# Mutational analysis of a minibinder against the DnaB-binding domain of DnaG

The target was a bacterial protein containing the DnaB-binding domain of the primase DnaG. Its site comprised several helices and their connecting loops, with nonpolar surfaces interspersed among charged side chains.

Target sequence: MKHSCRNRNAKALRDDEARDFLREQNWREILPQVPDTEILVRVLESDLRPSEAASLNAFMATLSPPDEALVSSWLLQKVPPNAGTMVEKWWLGIRQAVLRRQLEVAQNRIKRPQLSTGDVVNLQKQILDLQEQLHELSEFSPARVADG

Starting sequence of the 65-residue, three-helix binder: MSAASRLSAEELEEIRSPFSPDDREMARYIAAYLVFGFEVVSEEEAEERRLEIAEQLAAASGAPQ

Predicted structure:
């Protein structure tokens, strides 16, 4: 039993709080760059309330039969306990992965021959911006202990 | 080629797609949590929840068999 004196940080997010947190993020820009996120996009676009059977049924009715089977199969796959405490960390990991991929693409593109001066300048700005964003995200991570 | 199983961890990492399985699983974990709202998934708990959800979906479709 937890005390009610918890602070507003580092608290386990309930499912409605997790949805609100993600809706405040730039998920419309980020998620299309990540494979296999179409269902998550539909969830964030929907009014799904998982505690209500009618709401879950309505959401499932919007899915194609293969997608409905996929979502139903998640009940058999492991989801870490304390998922509510992990949502922000999982989102941070996704953001880092997208930025690293974008940085890699920009770094490869700047090496190509036949770039105009304008293209080089734009790529240099993009690379610096991506590096800065990755640095800022690493400051949110409780980076300790070598993890490997 | 079963001999390929002798590749090092670094070689396997280099061959894999730009997004690792762990990156894709993070998105799936978020989606599963938002859809089902429960935090503990064991095979036994998942079976029980799956049956409950299947019953809920059948009732909502108005399909008395």

All structures and changes in binding were predicted computationally, and none was confirmed by measurement. Each variant was built on and compared with the best design so far, termed the reference, and mutations were carried forward only where stated. Mutated residues always belong to the binder, and their contact partners to the target.

## 1. Position 8

Serine 8 to threonine altered a loop residue with no stable target contact. The predicted consequence for complex formation was negligible. Threonine also made no lasting contact, which probably explained the tolerance.

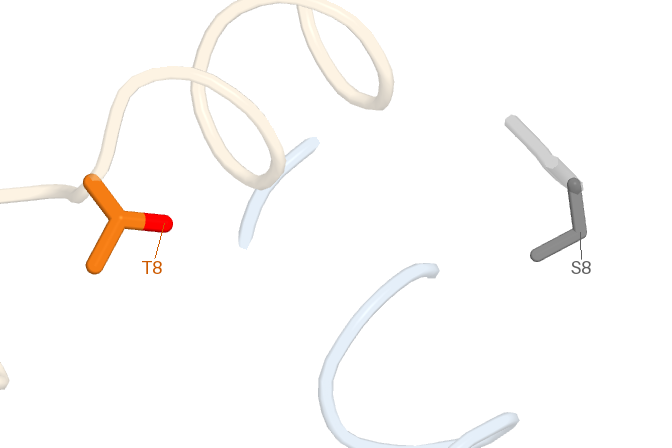
Serine 8 (gray) to threonine (orange), with the old binder overlaid on the new pose and no target residue (blue elsewhere) near enough to draw. These views use one predicted model apiece and draw its polar contacts as dashes; the text counts only contacts that most of the models share.

## 2. Position 28

Arginine 28 to histidine replaced a helix 2 residue that lay against target Trp74 and hydrogen-bonded to Gln77. The mutation weakened predicted binding. No reliable pose emerged, leaving the cause unresolved.

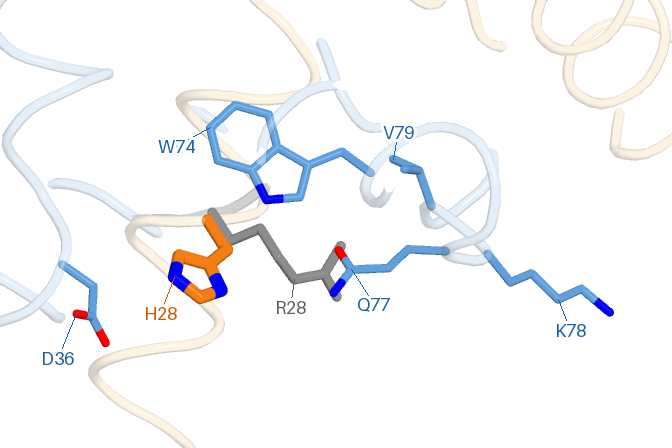
Arginine 28 to histidine, with target Trp74 and Gln77.

## 3. Positions 18, 35 and 56

This variant combined proline 18 to glycine, valine 35 to isoleucine and glutamine 56 to isoleucine, one in each helix. The original residues touched target Arg101, Leu48 and Ala53, respectively. Predicted affinity improved greatly, and the variant became the reference.

Ile35 reached target Val43, Phe59 and Val71 as well as Leu48, while Gly18 only grazed Arg101 and Ile56 retained Ala53. Binder Glu11 gained a salt bridge to target Arg109, and binder Ile15 and Ile30 met target Arg101 and Trp91. Fuller nonpolar packing and a resettled helix 1 may both have contributed, but no single mutation could be credited.

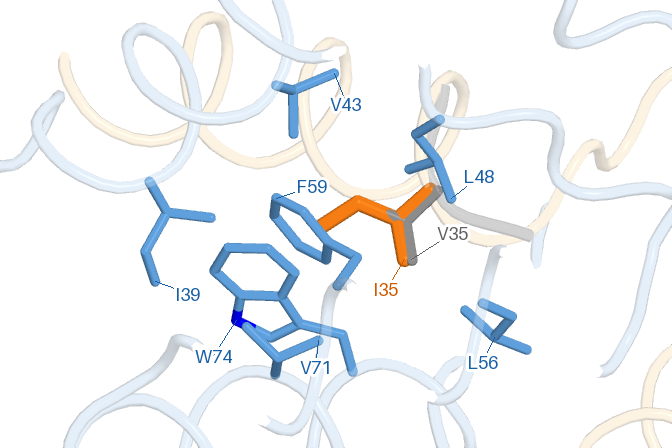
Valine 35 to isoleucine, with target Val43, Leu48, Phe59 and Val71.

## 4. Positions 15, 34 and 36

Isoleucine 15 to arginine, beside target Gln33 and Arg101, accompanied two helix 2 mutations: leucine 34 to histidine, against Ala18, Arg19 and Val43, and phenylalanine 36 to methionine, against Val71 and Leu75. Computed binding strength shrank.

Arg15 hydrogen-bonded to target Gln33, His34 placed a polar ring against Leu22 and Val43, and Met36 exchanged Val71 for Val79. Poorer hydrophobic packing was a plausible cause.

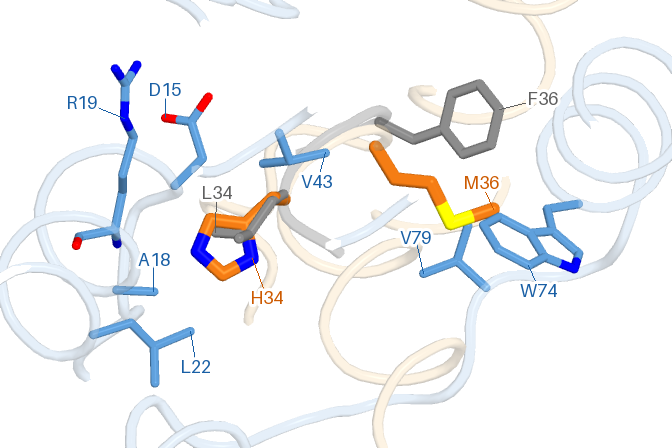
Leucine 34 to histidine and phenylalanine 36 to methionine, with target Leu22, Val43 and Val79.

## 5. Positions 12, 34, 46 and 57

The mutations were leucine 12 to serine (touching target Gln33), leucine 34 to isoleucine (Ala18, Arg19, Val43), alanine 46 to glutamate (grazing Val79) and leucine 57 to asparagine (Leu56, Met60). Introducing them gave looser modelled binding.

Ser12, Glu46 and Asn57 held no stable contacts, Ile34 lost target Ala18, and two hydrogen bonds from helix 3 to the target backbone disappeared. The loss of leucine packing probably contributed.

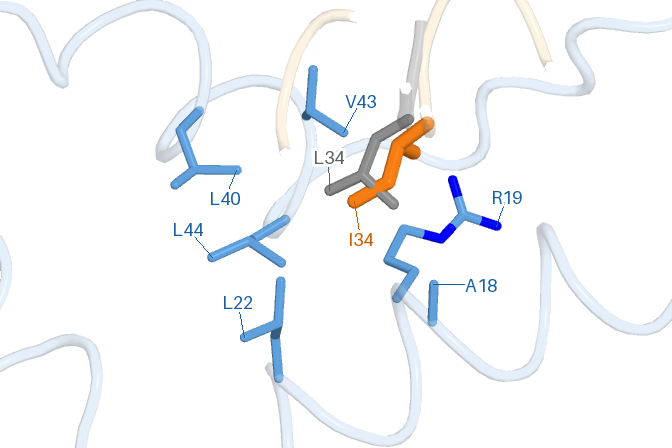
Leucine 34 to isoleucine, with target Ala18, Arg19 and Val43.

## 6. Position 49

Arginine 49 to methionine changed a helix 3 residue hydrogen-bonded to the backbone of target Pro50. It made no appreciable difference to predicted complex formation. Methionine rested against target Lys11 instead, suggesting that the bond was dispensable or compensated.

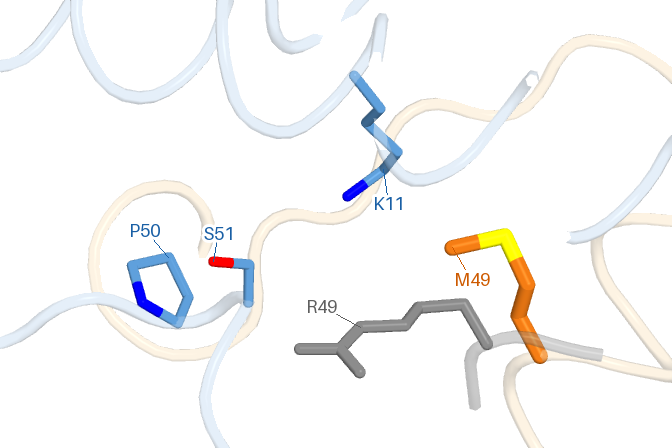
Arginine 49 to methionine, with target Lys11 and Pro50.

## 7. Positions 36, 45 and 65

Phenylalanine 36 to leucine, against target Val71 and Leu75, was combined with glutamate 45 to glutamine and glutamine 65 to serine, both without stable contacts. Predicted binding was essentially unchanged. Leu36 touched target Leu75 and Val79, so an aromatic ring appeared unnecessary here.

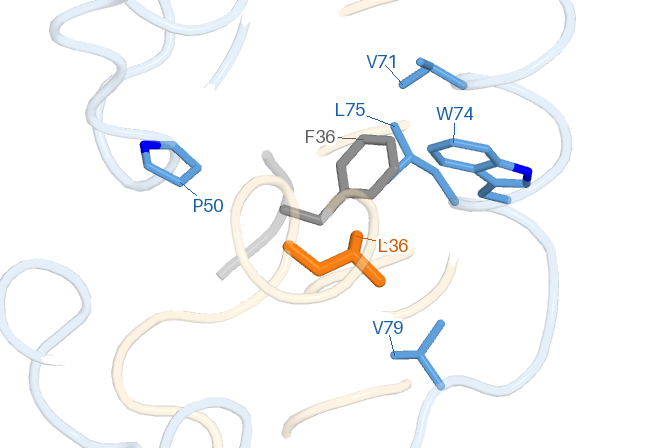
Phenylalanine 36 to leucine, with target Val71, Leu75 and Val79.

## 8. Positions 14, 24, 41 and 45

This variant carried glutamate 14 to asparagine (touching target Arg101 and Val105), arginine 24 to lysine (Pro35, Asp36), valine 41 to alanine (grazing Pro81) and glutamate 45 to alanine (no stable contact). Computed affinity scarcely departed from the reference.

Asn14 disengaged, and Lys24 lacked the salt bridge to target Asp36. New contacts from binder Arg6 to target Arg109, and from binder Glu11 and Ile15 to target Val105, may have compensated.

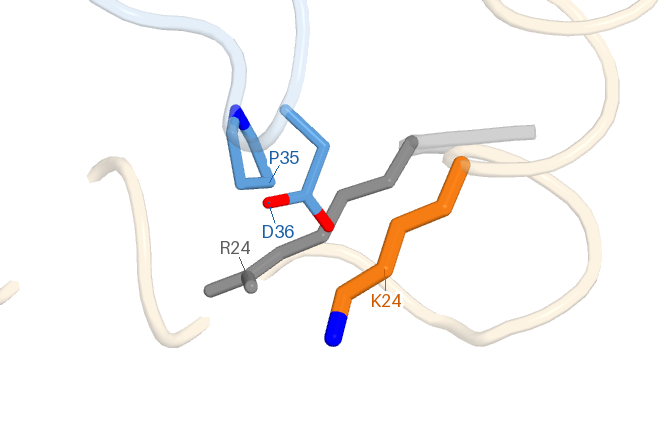
Arginine 24 to lysine, with target Pro35 and Asp36.

## 9. Positions 23, 28, 31 and 40

Helix 2 received aspartate 23 to glutamine (against target Ala97), arginine 28 to leucine (Trp74) and alanine 31 to leucine (Leu40, Trp74), and the following loop received valine 40 to proline (Pro81). Predicted binding strength fell sharply.

The complex could not be modelled reliably. Crowding where leucine replaced the small alanine was conceivable, but no contacts were available to support it.

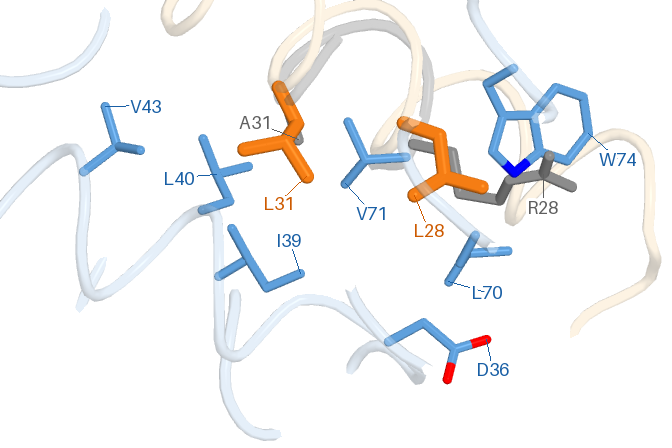
Alanine 31 to leucine and arginine 28 to leucine, with target Leu40 and Trp74.

## 10. Positions 12, 29, 32 and 39

Leucine 12 to isoleucine (touching target Gln33), tyrosine 29 to histidine (Trp90) and alanine 32 to valine (Trp74) accompanied glutamate 39 to aspartate. This loop glutamate had hydrogen-bonded to the backbone of target Arg14 and Asp15, close to the latter's negative charge. The mutations produced tighter predicted binding, and the variant became the reference.

Asp39 formed a salt bridge with target Arg14, His29 added Pro80, Val32 retained Trp74, and Ile12 made only glancing contacts. Binder Tyr33 also gained a hydrogen bond to target Asp15. Relief of charge repulsion was a reasonable explanation, although it was not isolated.

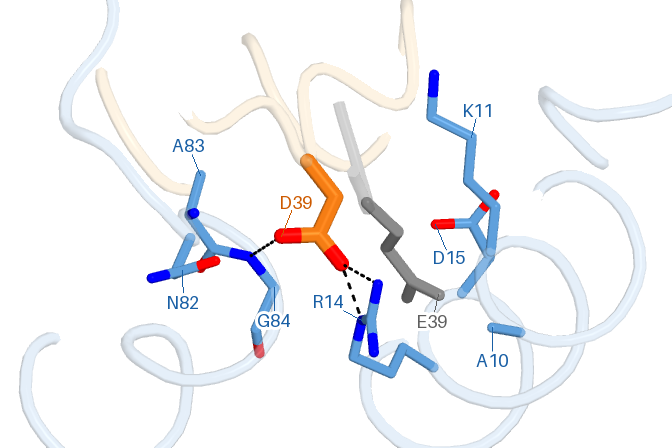
Glutamate 39 to aspartate, with target Arg14 and Asp15.

## 11. Positions 8, 28 and 35

Serine 8 to threonine, outside the interface, joined arginine 28 to leucine (touching target Trp74 and Gln77) and isoleucine 35 to valine (Val43, Leu48, Phe59, Val71, Trp74). The computed effect on complex formation was negligible.

Leu28 kept both partners without a hydrogen bond, while Val35 lost target Val43 and Val71. Arginine thus seemed replaceable, and Ile35 alone seemed unlikely to explain the gain in variant 3.

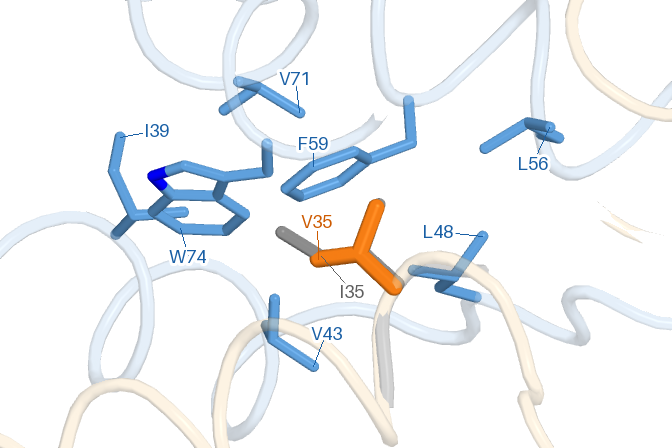
Isoleucine 35 to valine, with target Leu48, Phe59 and Trp74.

## 12. Position 40

Valine 40 to proline altered a loop residue whose backbone hydrogen-bonded to that of target Asn82. It left predicted binding about the same. Proline, which has no amide hydrogen, lost the bond and only brushed target Pro81 and Asn82. With Leu28 also tolerated, suspicion for variant 9 shifted toward binder positions 23 and 31, although the reference had since changed.

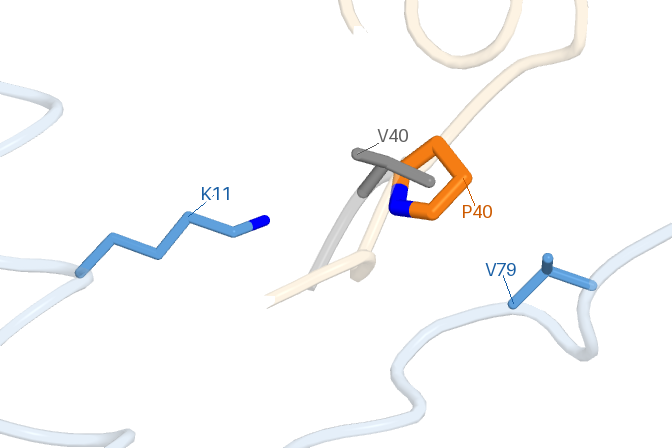
Valine 40 to proline, with target Lys11 and Val79.

## 13. Positions 5, 14, 24 and 56

The mutations were serine 5 to threonine (no stable contact), glutamate 14 to lysine (salt-bridged to target Arg109), arginine 24 to histidine (salt-bridged to Asp36) and isoleucine 56 to tyrosine (against Ala53). Predicted affinity declined from the reference.

Both salt bridges vanished and helix 1 shed other contacts, although Tyr56 gained target Leu56 and Asn57. Placing lysine near the target's arginines was probably unfavorable.

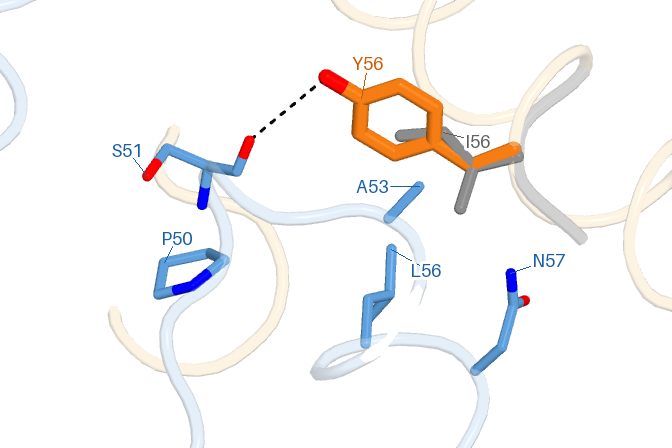
Isoleucine 56 to tyrosine, with target Ala53, Leu56 and Asn57.

## 14. Positions 28, 33, 49 and 50

Arginine 28 to tryptophan (touching target Trp74 and Gln77) and tyrosine 33 to asparagine (Asp15, Ala18, Ala83, Gly84, Val87) accompanied arginine 49 to tyrosine and arginine 50 to phenylalanine. The last two arginines had hydrogen-bonded to the target backbone. Modelled binding strength diminished.

Trp28 kept its partners, but Asn33 no longer reached target Asp15, Ala18 or Gly84. Tyr49 and Phe50 traded hydrogen bonds for packing against target Lys11 and Val79. Either set of losses could have been responsible.

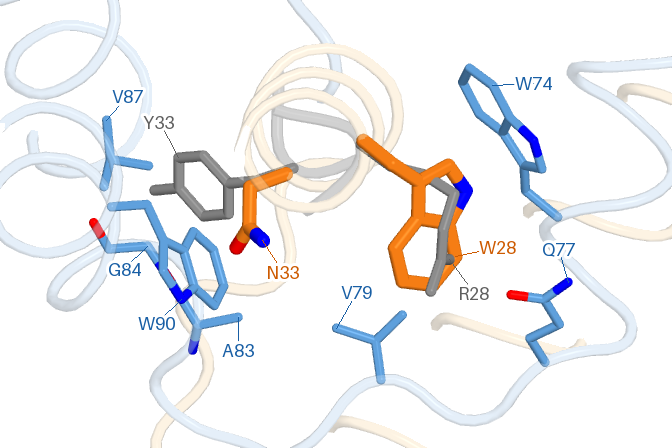
Tyrosine 33 to asparagine and arginine 28 to tryptophan, with target Trp74, Val87 and Trp90.

## 15. Position 38

Phenylalanine 38 to leucine changed a loop residue lying on target Leu75 and Val79. Its introduction tightened predicted binding, and it was carried into the new reference. Leu38 retained only Val79, while binder Glu14 gained a distant salt bridge to target Arg112. The local contacts did not explain the improvement.

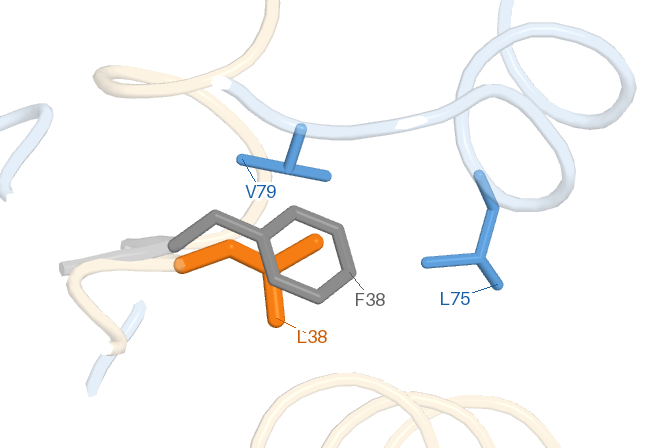
Phenylalanine 38 to leucine, with target Leu75 and Val79.

## 16. Position 39

Aspartate 39 to asparagine neutralized a residue that now touched target Asn82 and hydrogen-bonded to the backbone of Ala83 and Gly84. The predicted consequence for complex formation was a loss.

Asn39 merely grazed target Arg14 and Asp15, binder Tyr33 lost Asp15, and the salt bridge to target Arg112 disappeared. A carboxylate probably better suited the exposed backbone amides at the start of a target helix.

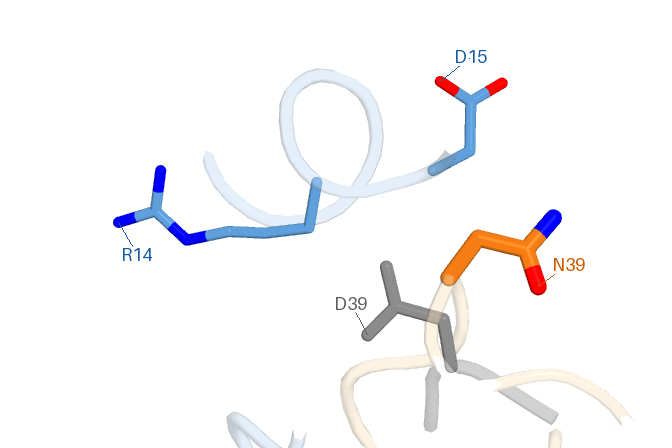
Aspartate 39 to asparagine, with target Arg14 and Asp15 and the old binder overlaid on the new pose.

## 17. Position 36

Phenylalanine 36 to tyrosine added a hydroxyl to a ring contacting target Leu56, Val71 and Leu75. Computed binding remained much the same. Tyrosine kept these partners and hydrogen-bonded to the Val71 backbone, a benefit perhaps offset by desolvation or by the loss of binder Glu14's salt bridge to target Arg112.

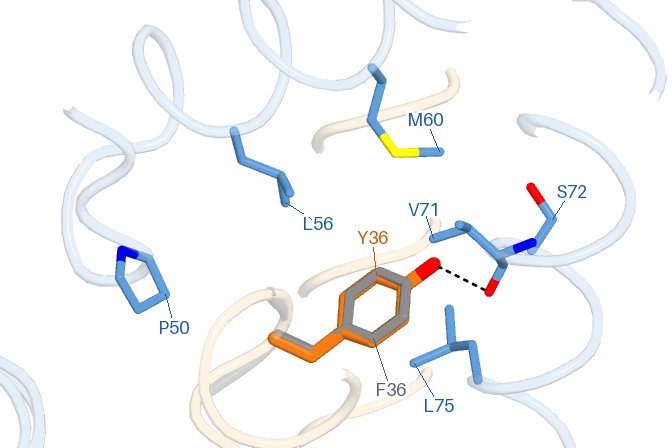
Phenylalanine 36 to tyrosine, with target Leu56, Val71 and Leu75.

## 18. Position 57

Leucine 57 to glutamine replaced a helix 3 residue resting on target Leu56. Predicted binding strength decreased. Glutamine only skimmed target Asn57, Met60 and Ser72, suggesting a need for nonpolar packing, consistent with the asparagine in variant 5.

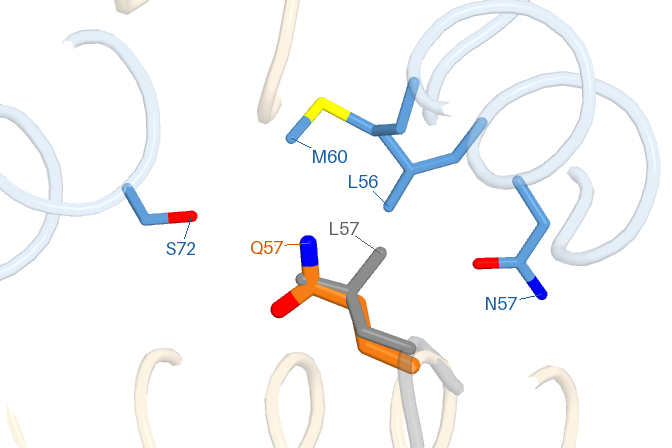
Leucine 57 to glutamine, with target Leu56, Met60 and Ser72.

## 19. Positions 19, 28, 33 and 57

Phenylalanine 19 to leucine altered a loop residue nestled among target Val34, Pro35, Ala97, Val98 and Arg101. It came with arginine 28 to alanine (touching Trp74 and Gln77), tyrosine 33 to glutamine (Asp15, Ala18, Ala83, Gly84, Val87) and leucine 57 to serine (Leu56). Together they gave far looser predicted binding.

Leu19 lost target Val98, Ala28 lost Gln77, binder Gln33 kept only Asp15 and Val87, and Ser57 just brushed Ser72. Thinner packing across several patches probably accumulated.

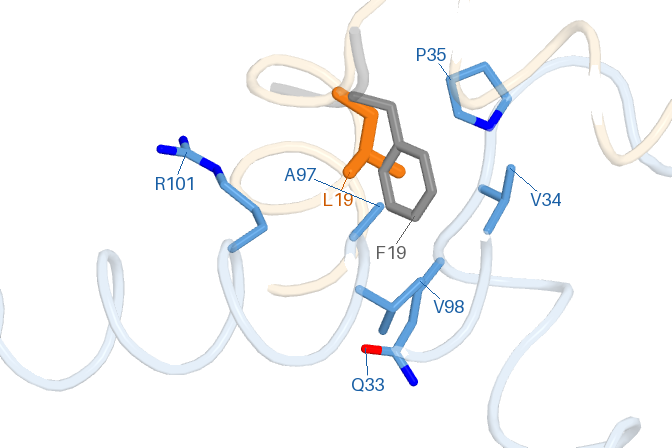
Phenylalanine 19 to leucine, with target Val34, Val98 and Arg101.

## Final design and preferences of the target

The best design was variant 15, which included the mutations of variants 3 and 10 and was predicted to bind far better than the start.

Final sequence: MSAASRLSAEEIEEIRSGFSPDDREMARHIAVYLIFGLDVVSEEEAEERRLEIAEILAAASGAPQ

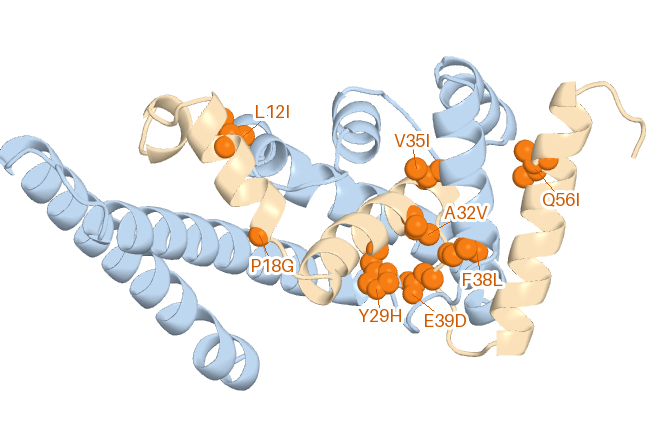
The final complex, with the target pale blue, the binder pale orange and side chains differing from the start as orange spheres.

The predictions favored a largely hydrophobic helix 2, with binder Met26 and Ile30 on target Trp90, Ala31 and Val32 on target Trp74, and Leu34 and Ile35 on target Val43. Binder position 35 accepted valine or isoleucine, position 36 phenylalanine, leucine or tyrosine, and position 28 arginine or leucine, though not histidine. Aromatic Phe19 and Tyr33, small Ala31 and nonpolar Leu34 appeared worth retaining, on evidence from combined mutations only.

Around this core, single mutations supported leucine over phenylalanine at binder position 38, a charged aspartate at 39 and a nonpolar leucine at 57. Binder Glu11 and Glu14 complemented the target's basic patch at Arg109 and Arg112. The predictions argued against neutralizing Asp39 or making position 57 polar and, less certainly, against a positive charge at 14, added bulk at 31 or a shorter side chain at 33.